# Substitutions in a nanobody against a TfoX N-terminal domain

This site asks a binder to cover exposed methionine and aromatic side chains while also satisfying the lysines, aspartate and backbone groups beside them. Burying the nonpolar surface is generally favorable, but polar groups that lose their water need new partners. The target is a TfoX N-terminal domain-containing protein from Burkholderiaceae. All structures and effects on binding here come from computational prediction, not laboratory measurement.

Target sequence: MATRRPDPFIEHLLELMGPLAARIGPVTAKRMFGGHGLFYDGLMFALVSGGTCYLKADDATRGKFEAEGSEPFRYQSAKREVTMRHYLSLPPAALESPAAMTPWAKLAVEAALRLGNAG

Starting nanobody: QLQLVESGGGLVQPGGSLRLSCEASGFSFSIYTMYWYRQAPGKQRELVAFIDGDGFTDYADSVKGRFTISRDNAKNTVYLQMNSLRPEDTAIYYCAKDGLRRGVPVTYWGKGTPVTVSS

Backbone model:
């Protein structure tokens, strides 16, 4: 099957994460219902919904995102609005270059690993 | 070695319920996103639901409100509770996980468990 191109925003995010991927291994996007997930080795560390990228964050990193004005991901379930406290919006400055993106994407992968290991 | 073993499929009348299980081994289950896919005869395999390591879930529109994915990290098991079953839910259901094989992104599949919804 021919490769399907992701939308331009997803392609741009993957390009910005190139330096991280060079250090840790392939970062991939998977189309999901209302958006995309971004993955390292089966570990979801970001999601993209409504044109916004949200990065995984935990207690160790949440303050850094909040200092940049990041907001948690919220979505409507059948019964109520759900707030996903471990997914915070990407600071806009991170979209400016791979160098700007790398520290944020790295924090997200590390937070995802810590949250999984805390079990 | 990585294994995904589905169970719980069978024959059920429309309106009925089934709970599928997928027991995983050979990897650190709790940090990985787990998927349920299905494949009806003559059709392409389609994503039904996923659950990430942090407990975030989402569903195909065709099953929202009827199916619930969940996980029990202590048992290395992911579940799909299927309620209000319809004939169009008839398919082989597969548990899946993304990962790397020799540094290349791949999807690992279980053997599948058949579900038939029929009068």
């Amino acid at each position: 099957m021919a490769t399907r191109r992701p939308d331009p925003f997803i392609e741009h995010l993957l390009e910005l994460m190139g330096p991280l991927a060079a250090r840790i291994g392939p970062v991939t996007a998977k189309r999901m219902f209302g958006g995309h997930g971004l993955f390292y080795d089966g570990l979801m560390f970001a999601l993209v919904s409504g044109g916004t990228c949200y990065l995984k964050a935990d207690d160790a990193t949440r303050g850094k995102f909040e200092a940049e004005g990041s907001e948690p991901f919220r979505y409507q379930s059948a019964k109520r609005e759900v707030t996903m406290r471990h997914y915070l919006s990407l600071p806009p400055a991170a979209l400016e270059s791979p160098a700007a993106m790398t520290p944020w994407a790295k924090l997200a992968v590390e937070a995802a690993l810590r949250l999984g290991n805390a079990g | 070695q990585l294994q995904l073993v589905e169970s719980g499929g069978g024959l059920v009348q429309p309106g009925g319920s089934l709970r599928l299980s997928c027991e995983a081994s050979g990897f650190s289950f709790s940090i990985y996103t787990m998927y349920w896919y299905r494949q009806a005869p003559g059709k392409q395999r389609e994503l039904v639901a996923f659950i990430d390591g942090d407990g975030f879930t989402d569903y195909a529109d065709s099953v929202k409100g009827r199916f619930t994915i969940s996980r029990d990290n202590a048992k290395n098991t992911v579940y799909l509770q299927m309620n209000s079953l319809r004939p169009e839910d008839t398919a082989i259901y597969y548990c899946a996980k993304d990962g790397l094989r020799r540094g290349v992104p791949v999807t690992y599949w279980g053997k599948g468990t058949p579900v038939t919804v029929s009068s």

Numbering is sequential along each chain and follows no antibody scheme. Initially, the binder's CDR1 lies against target F39, G42 and G116, CDR2 spans target F33, M44 and K56, and CDR3 reaches target P26, K30 and D41. Each variant is made from the incumbent, the best design so far, and compared with it.

## G99A

With G99A, the binder is predicted to hold the target less tightly. G99 in CDR3 only grazes target D41 and G42, and the variant cannot be placed reliably. The added methyl may crowd the loop or restrict its backbone in this background. The starting design stays.

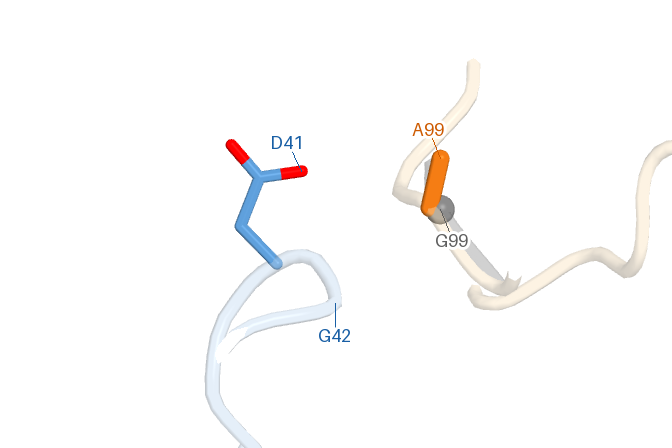
G99A beside target D41 and G42, with the old side chain in gray, the new in orange and target residues in blue. Throughout, dashed lines are the polar contacts of just the one model drawn; only those that persist from model to model count as bonds in the text.

## F56Y

Compared with the incumbent, the binder carrying F56Y shows a loss of predicted affinity. F56 in CDR2 rests against target M44, L47 and M84, whereas the tyrosine variant has no dependable pose. Burying a hydroxyl among these nonpolar side chains is plausibly costly, and F56 is retained.

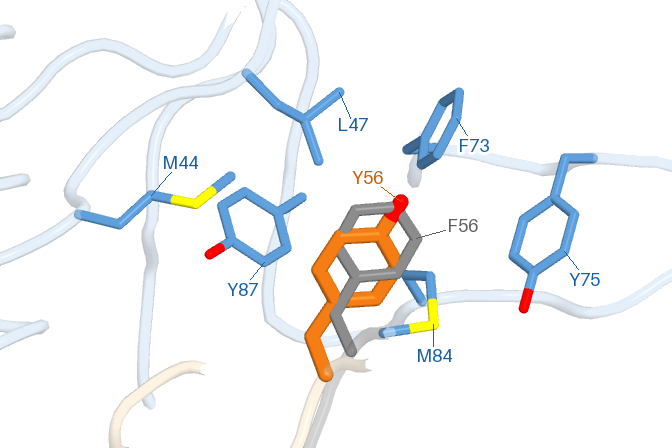
F56Y among target M44, L47, F73, Y75, M84 and Y87.

## F50S

F50S undermines the modelled interaction. F50 in CDR2 covers target M32 and F33, and with serine the binding geometry becomes uncertain. A small polar side chain probably cannot replace a ring against methionine and phenylalanine. The incumbent stands.

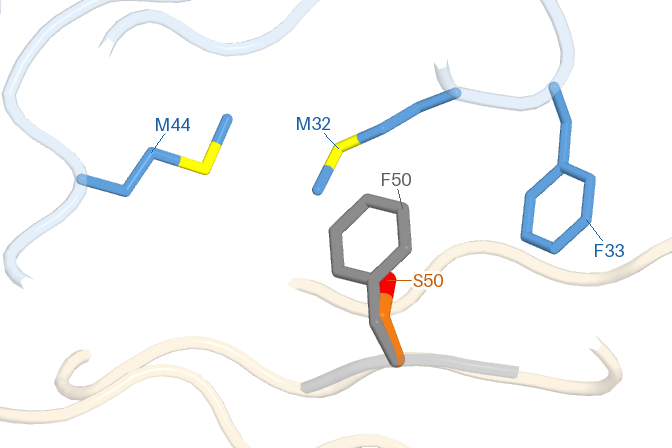
F50S, overlaid on the earlier design's pose, with target M32, F33 and M44.

## Y59N and P105A

The variant with Y59N and P105A is expected to bind about as tightly as the incumbent. Position 59 in CDR2 skims target F33 with either side chain. In CDR3, alanine loosens the packing of P105 against target P26 and T28, while binder I31 gains contact with target L43. These changes may offset each other, and the pair is not adopted.

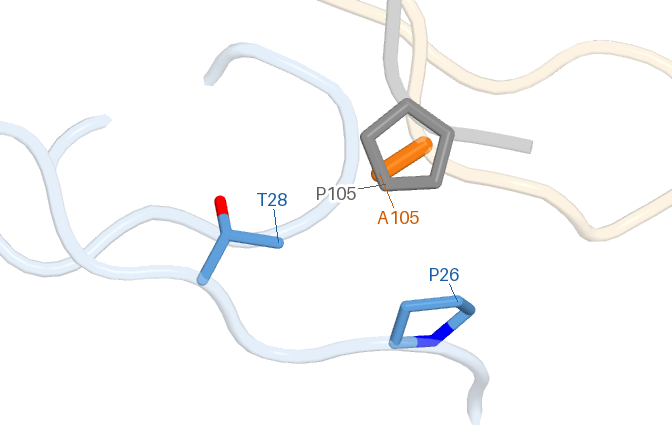
P105A beside target P26 and T28.

## L100W

With L100W, the binder appears in the prediction to bind less tightly. L100 in CDR3 lies against target P26 and D41, and its backbone hydrogen-bonds to that aspartate. No trustworthy arrangement emerges for tryptophan, whose indole may be too bulky here. Leucine stays.

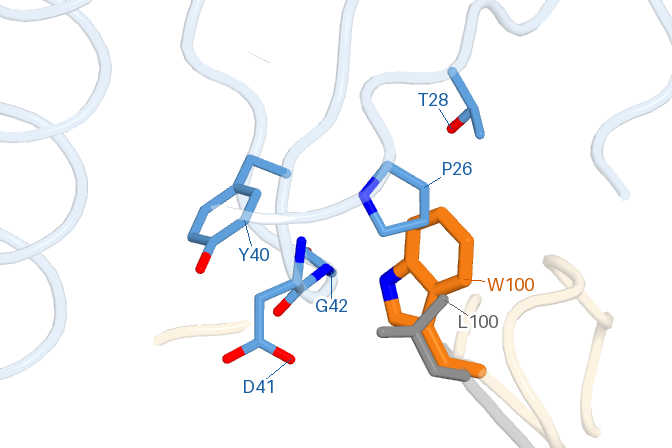
L100W with target P26, T28, Y40, D41 and G42.

## D54S and Y59V

The binder carrying D54S and Y59V shows a large gain in predicted affinity. In CDR2, the hydrogen bond from D54 to target H86 gives way to S54 packing against target K56, and binder F56 gains contact with target Y87. V59, like the tyrosine, only brushes target F33.

Removing a carboxylate close to binder D52 may ease charge repulsion or the cost of shedding water, although neither substitution is tested alone. Both enter the new incumbent.

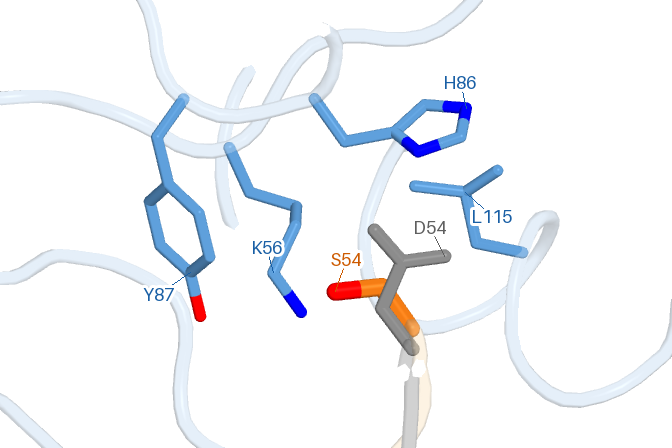
D54S with target K56, H86, Y87 and L115.

## F50H

F50H severely weakens the computed interaction. The phenyl ring sits on target M32 and F33, but the histidine variant finds no convincing placement. Together with the serine result, this suggests that the position needs a large hydrophobic surface, which a polar ring does not supply. F50 is kept.

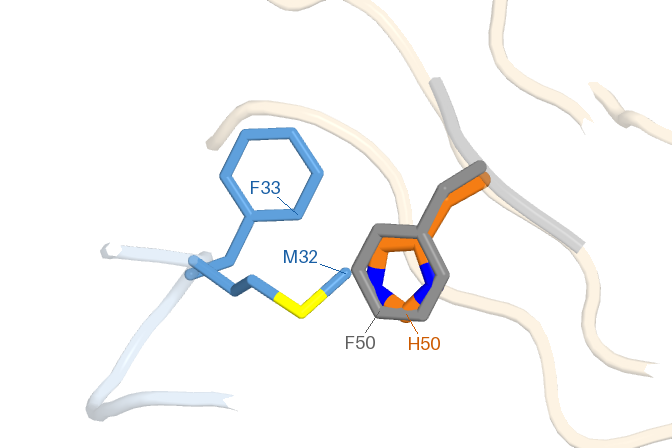
F50H beside target M32 and F33.

## F56V

The F56V variant is predicted to bind far less tightly than the incumbent. F56 now reaches target M44, L47, F73, Y75, M84 and Y87, of which valine keeps only M84 and Y87. A new contact between binder F50 and target M44 evidently does not compensate. Valine seems too short for this pocket and tyrosine too polar or too long, so phenylalanine remains.

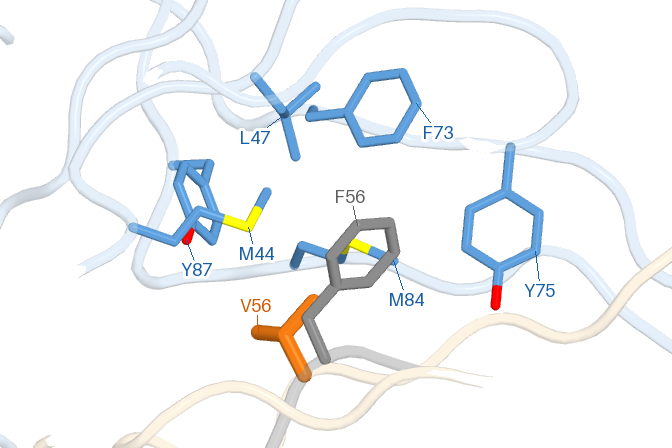
F56V among target M44, L47, F73, Y75, M84 and Y87.

## D52G and L100G

With D52G and L100G, modelled binding is much weaker. D52 in CDR2 forms a salt bridge with target K56, hydrogen-bonds to target Y87 and lies against target M44, while L100 covers target P26 and D41. The variant has no reliable pose. Glycine removes both side chains and may loosen both loops, so the loss cannot be assigned to either. Both are discarded.

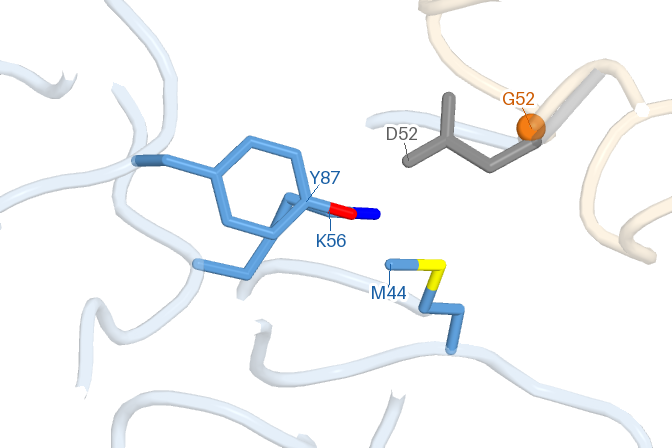
D52G, overlaid on the earlier design's pose, with target M44, K56 and Y87.

## Y32L

Relative to the incumbent, the binder carrying Y32L gains predicted affinity. Y32 in CDR1 contacts target D41 and G42, and leucine keeps only the glycine contact. Nothing new forms, so the contacts do not explain the gain. L32 is carried forward.

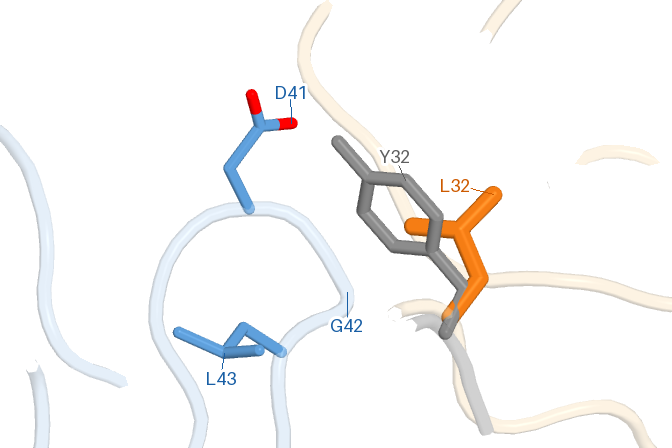
Y32L beside target D41, G42 and L43.

## G99A and P105A

Together, G99A and P105A reinforce the predicted interaction. Position 99 still just grazes target D41, and A105 keeps target T28 while losing P26. Between them in CDR3, binder L100 gains packing against target Y40, which suggests a small adjustment of the loop.

Earlier, G99A alone was unfavorable and P105A was neutral alongside Y59N. The benefit may therefore depend on their pairing or on the substitutions adopted since. Both alanines join the incumbent.

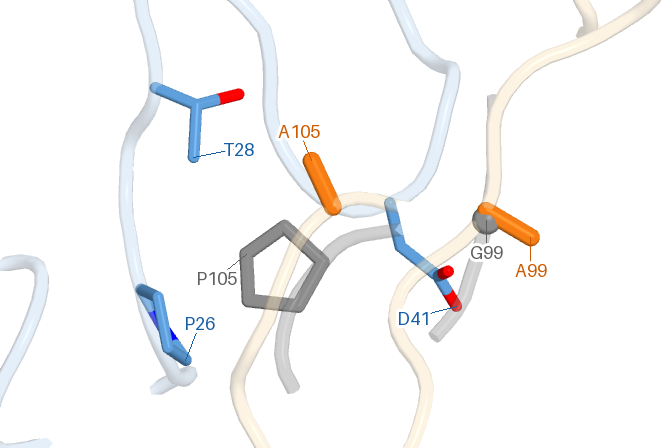
P105A and G99A with target P26, T28 and D41.

## D52I and G53N

The variant with D52I and G53N is expected to bind far less tightly than the incumbent. Isoleucine cannot reproduce the polar bonds of D52 to target K56 and Y87, and asparagine adds bulk where G53 in CDR2 skirts target L115 and G116. The complex is too uncertain to read new contacts from, and either change could be responsible. Neither is kept.

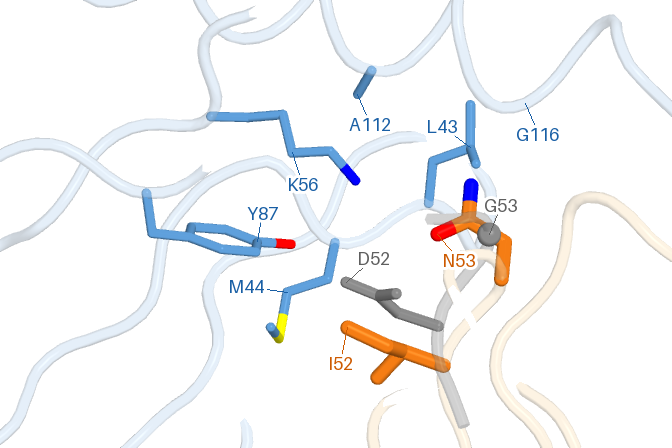
D52I and G53N with target L43, M44, K56, Y87, A112 and G116.

## L100I

With L100I, the binder is computed to hold the target less tightly. Isoleucine preserves the packing against target P26 and D41 and the backbone hydrogen bond, but loses target Y40. Branching nearer the backbone probably fits less well, so shape seems to matter even at equal size. L100 stays.

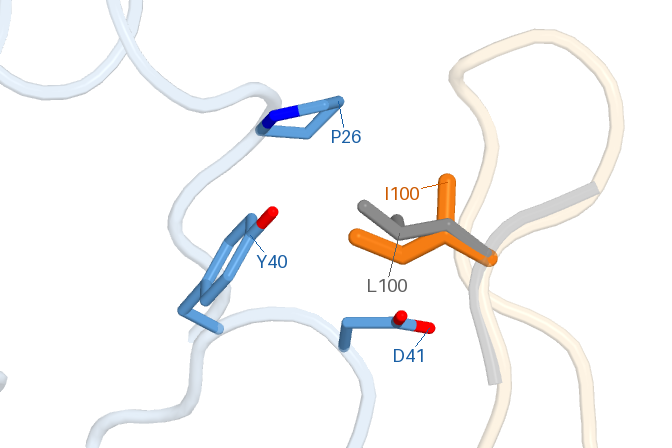
L100I beside target P26, Y40 and D41.

## V59L

The binder carrying V59L shows essentially no change in predicted affinity. Either side chain makes only glancing contact with target F33, consistent with a tolerant position at the edge of the interface. The incumbent keeps V59.

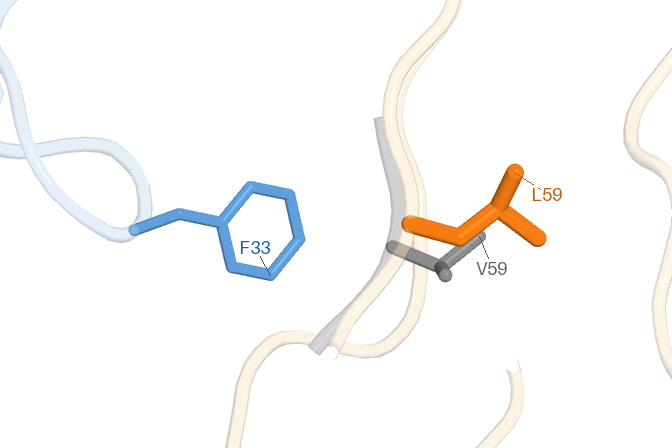
V59L beside target F33.

## A99T and L100G

A99T with L100G strongly undermines the modelled interaction. T99 remains marginal to target D41, while G100 loses the packing against target P26, Y40 and D41 as well as the backbone hydrogen bond. The contacts point toward the missing leucine, although a contribution from threonine cannot be excluded. The variant is dropped.

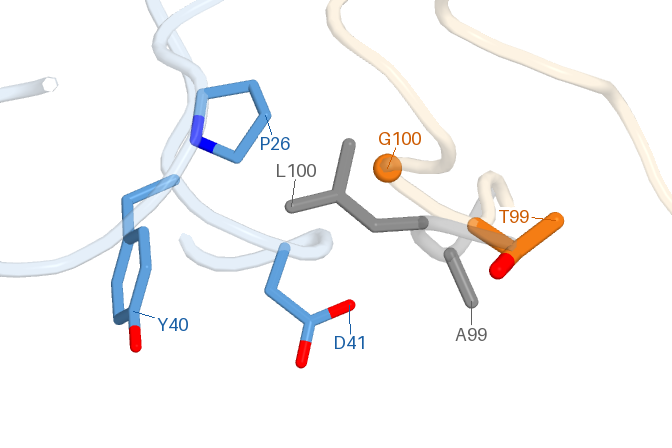
L100G and A99T with target P26, Y40 and D41.

## S30R and S54D

The complex with S30R and S54D is predicted to be far weaker than the incumbent's. S30 in CDR1 hydrogen-bonds to the backbone of target G116, whereas arginine merely brushes target G116, N117 and G119. D54 keeps the serine's contact with target L115, forms a salt bridge with target K56 and regains the hydrogen bond to target H86.

The lost backbone bond, the cost of burying another carboxylate, or both may outweigh these added polar contacts. Both serines stay.

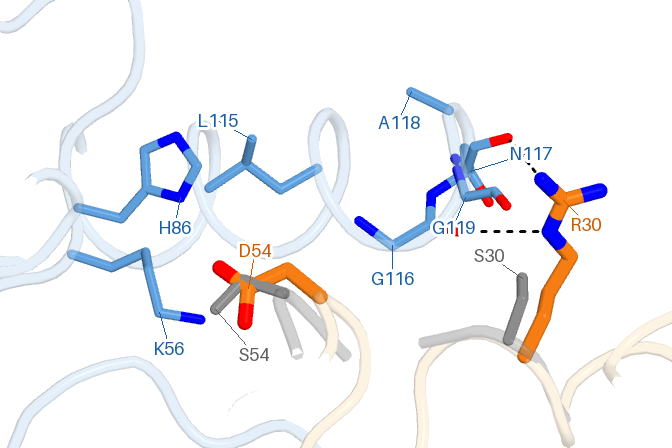
S54D and S30R with target K56, H86, L115, G116, N117 and G119.

## S30D and T107R

With S30D and T107R, the binder is expected to bind much less tightly. Aspartate lacks the hydroxyl that S30 offers to the backbone of target G116. T107 in CDR3 lies at the fringe of target K30, where arginine could bring like charges together. With no credible pose for the variant, both explanations are tentative, and the incumbent is unchanged.

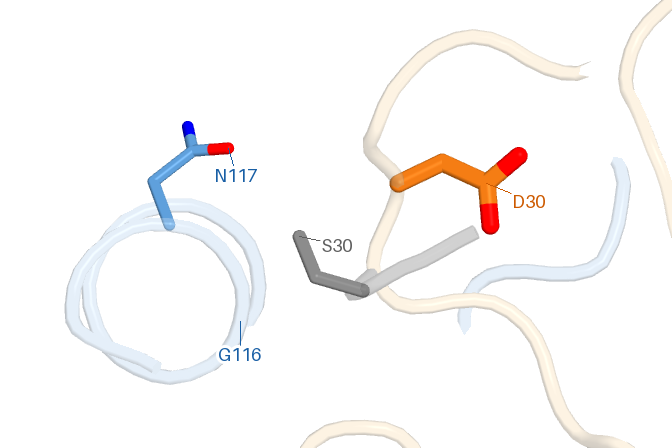
S30D, overlaid on the earlier design's pose, with target G116 and N117.

## The final design

The best design overall carries Y32L, D54S, Y59V, G99A and P105A. It is predicted to bind far more tightly than the starting nanobody, and its interface is modelled with confidence.

Final sequence: QLQLVESGGGLVQPGGSLRLSCEASGFSFSILTMYWYRQAPGKQRELVAFIDGSGFTDVADSVKGRFTISRDNAKNTVYLQMNSLRPEDTAIYYCAKDALRRGVAVTYWGKGTPVTVSS

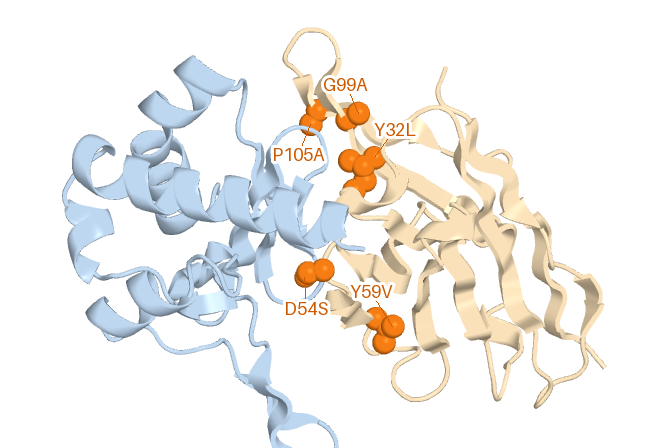
The whole final complex, with the target in pale blue, the binder in pale orange and side chains that differ from the start as orange spheres.

## What this target wants from a binder

The predictions favor closely fitted hydrophobic side chains: F50 over target M32 and F33, F56 in the pocket around target M44, L47 and M84, and L100 against target P26, Y40 and D41.

Among polar residues, they favor keeping D52 opposite target K56 and Y87, and S30 at the backbone of target G116, although both are changed only in paired substitutions. Binder Y37 and D98 engage target K30, and binder T33 pairs backbone to backbone with target G42. These contacts persist in the final model, but their importance is untested.

The predicted gains come with smaller or uncharged residues around these anchors: leucine at 32, serine at 54 together with valine at 59, and alanine at both 99 and 105. Position 59 appears tolerant, while position 99 depends on context. The predictions argue against shrinking or adding polarity to the phenylalanines, altering the size or branching of L100, and assuming that an extra salt bridge will strengthen binding.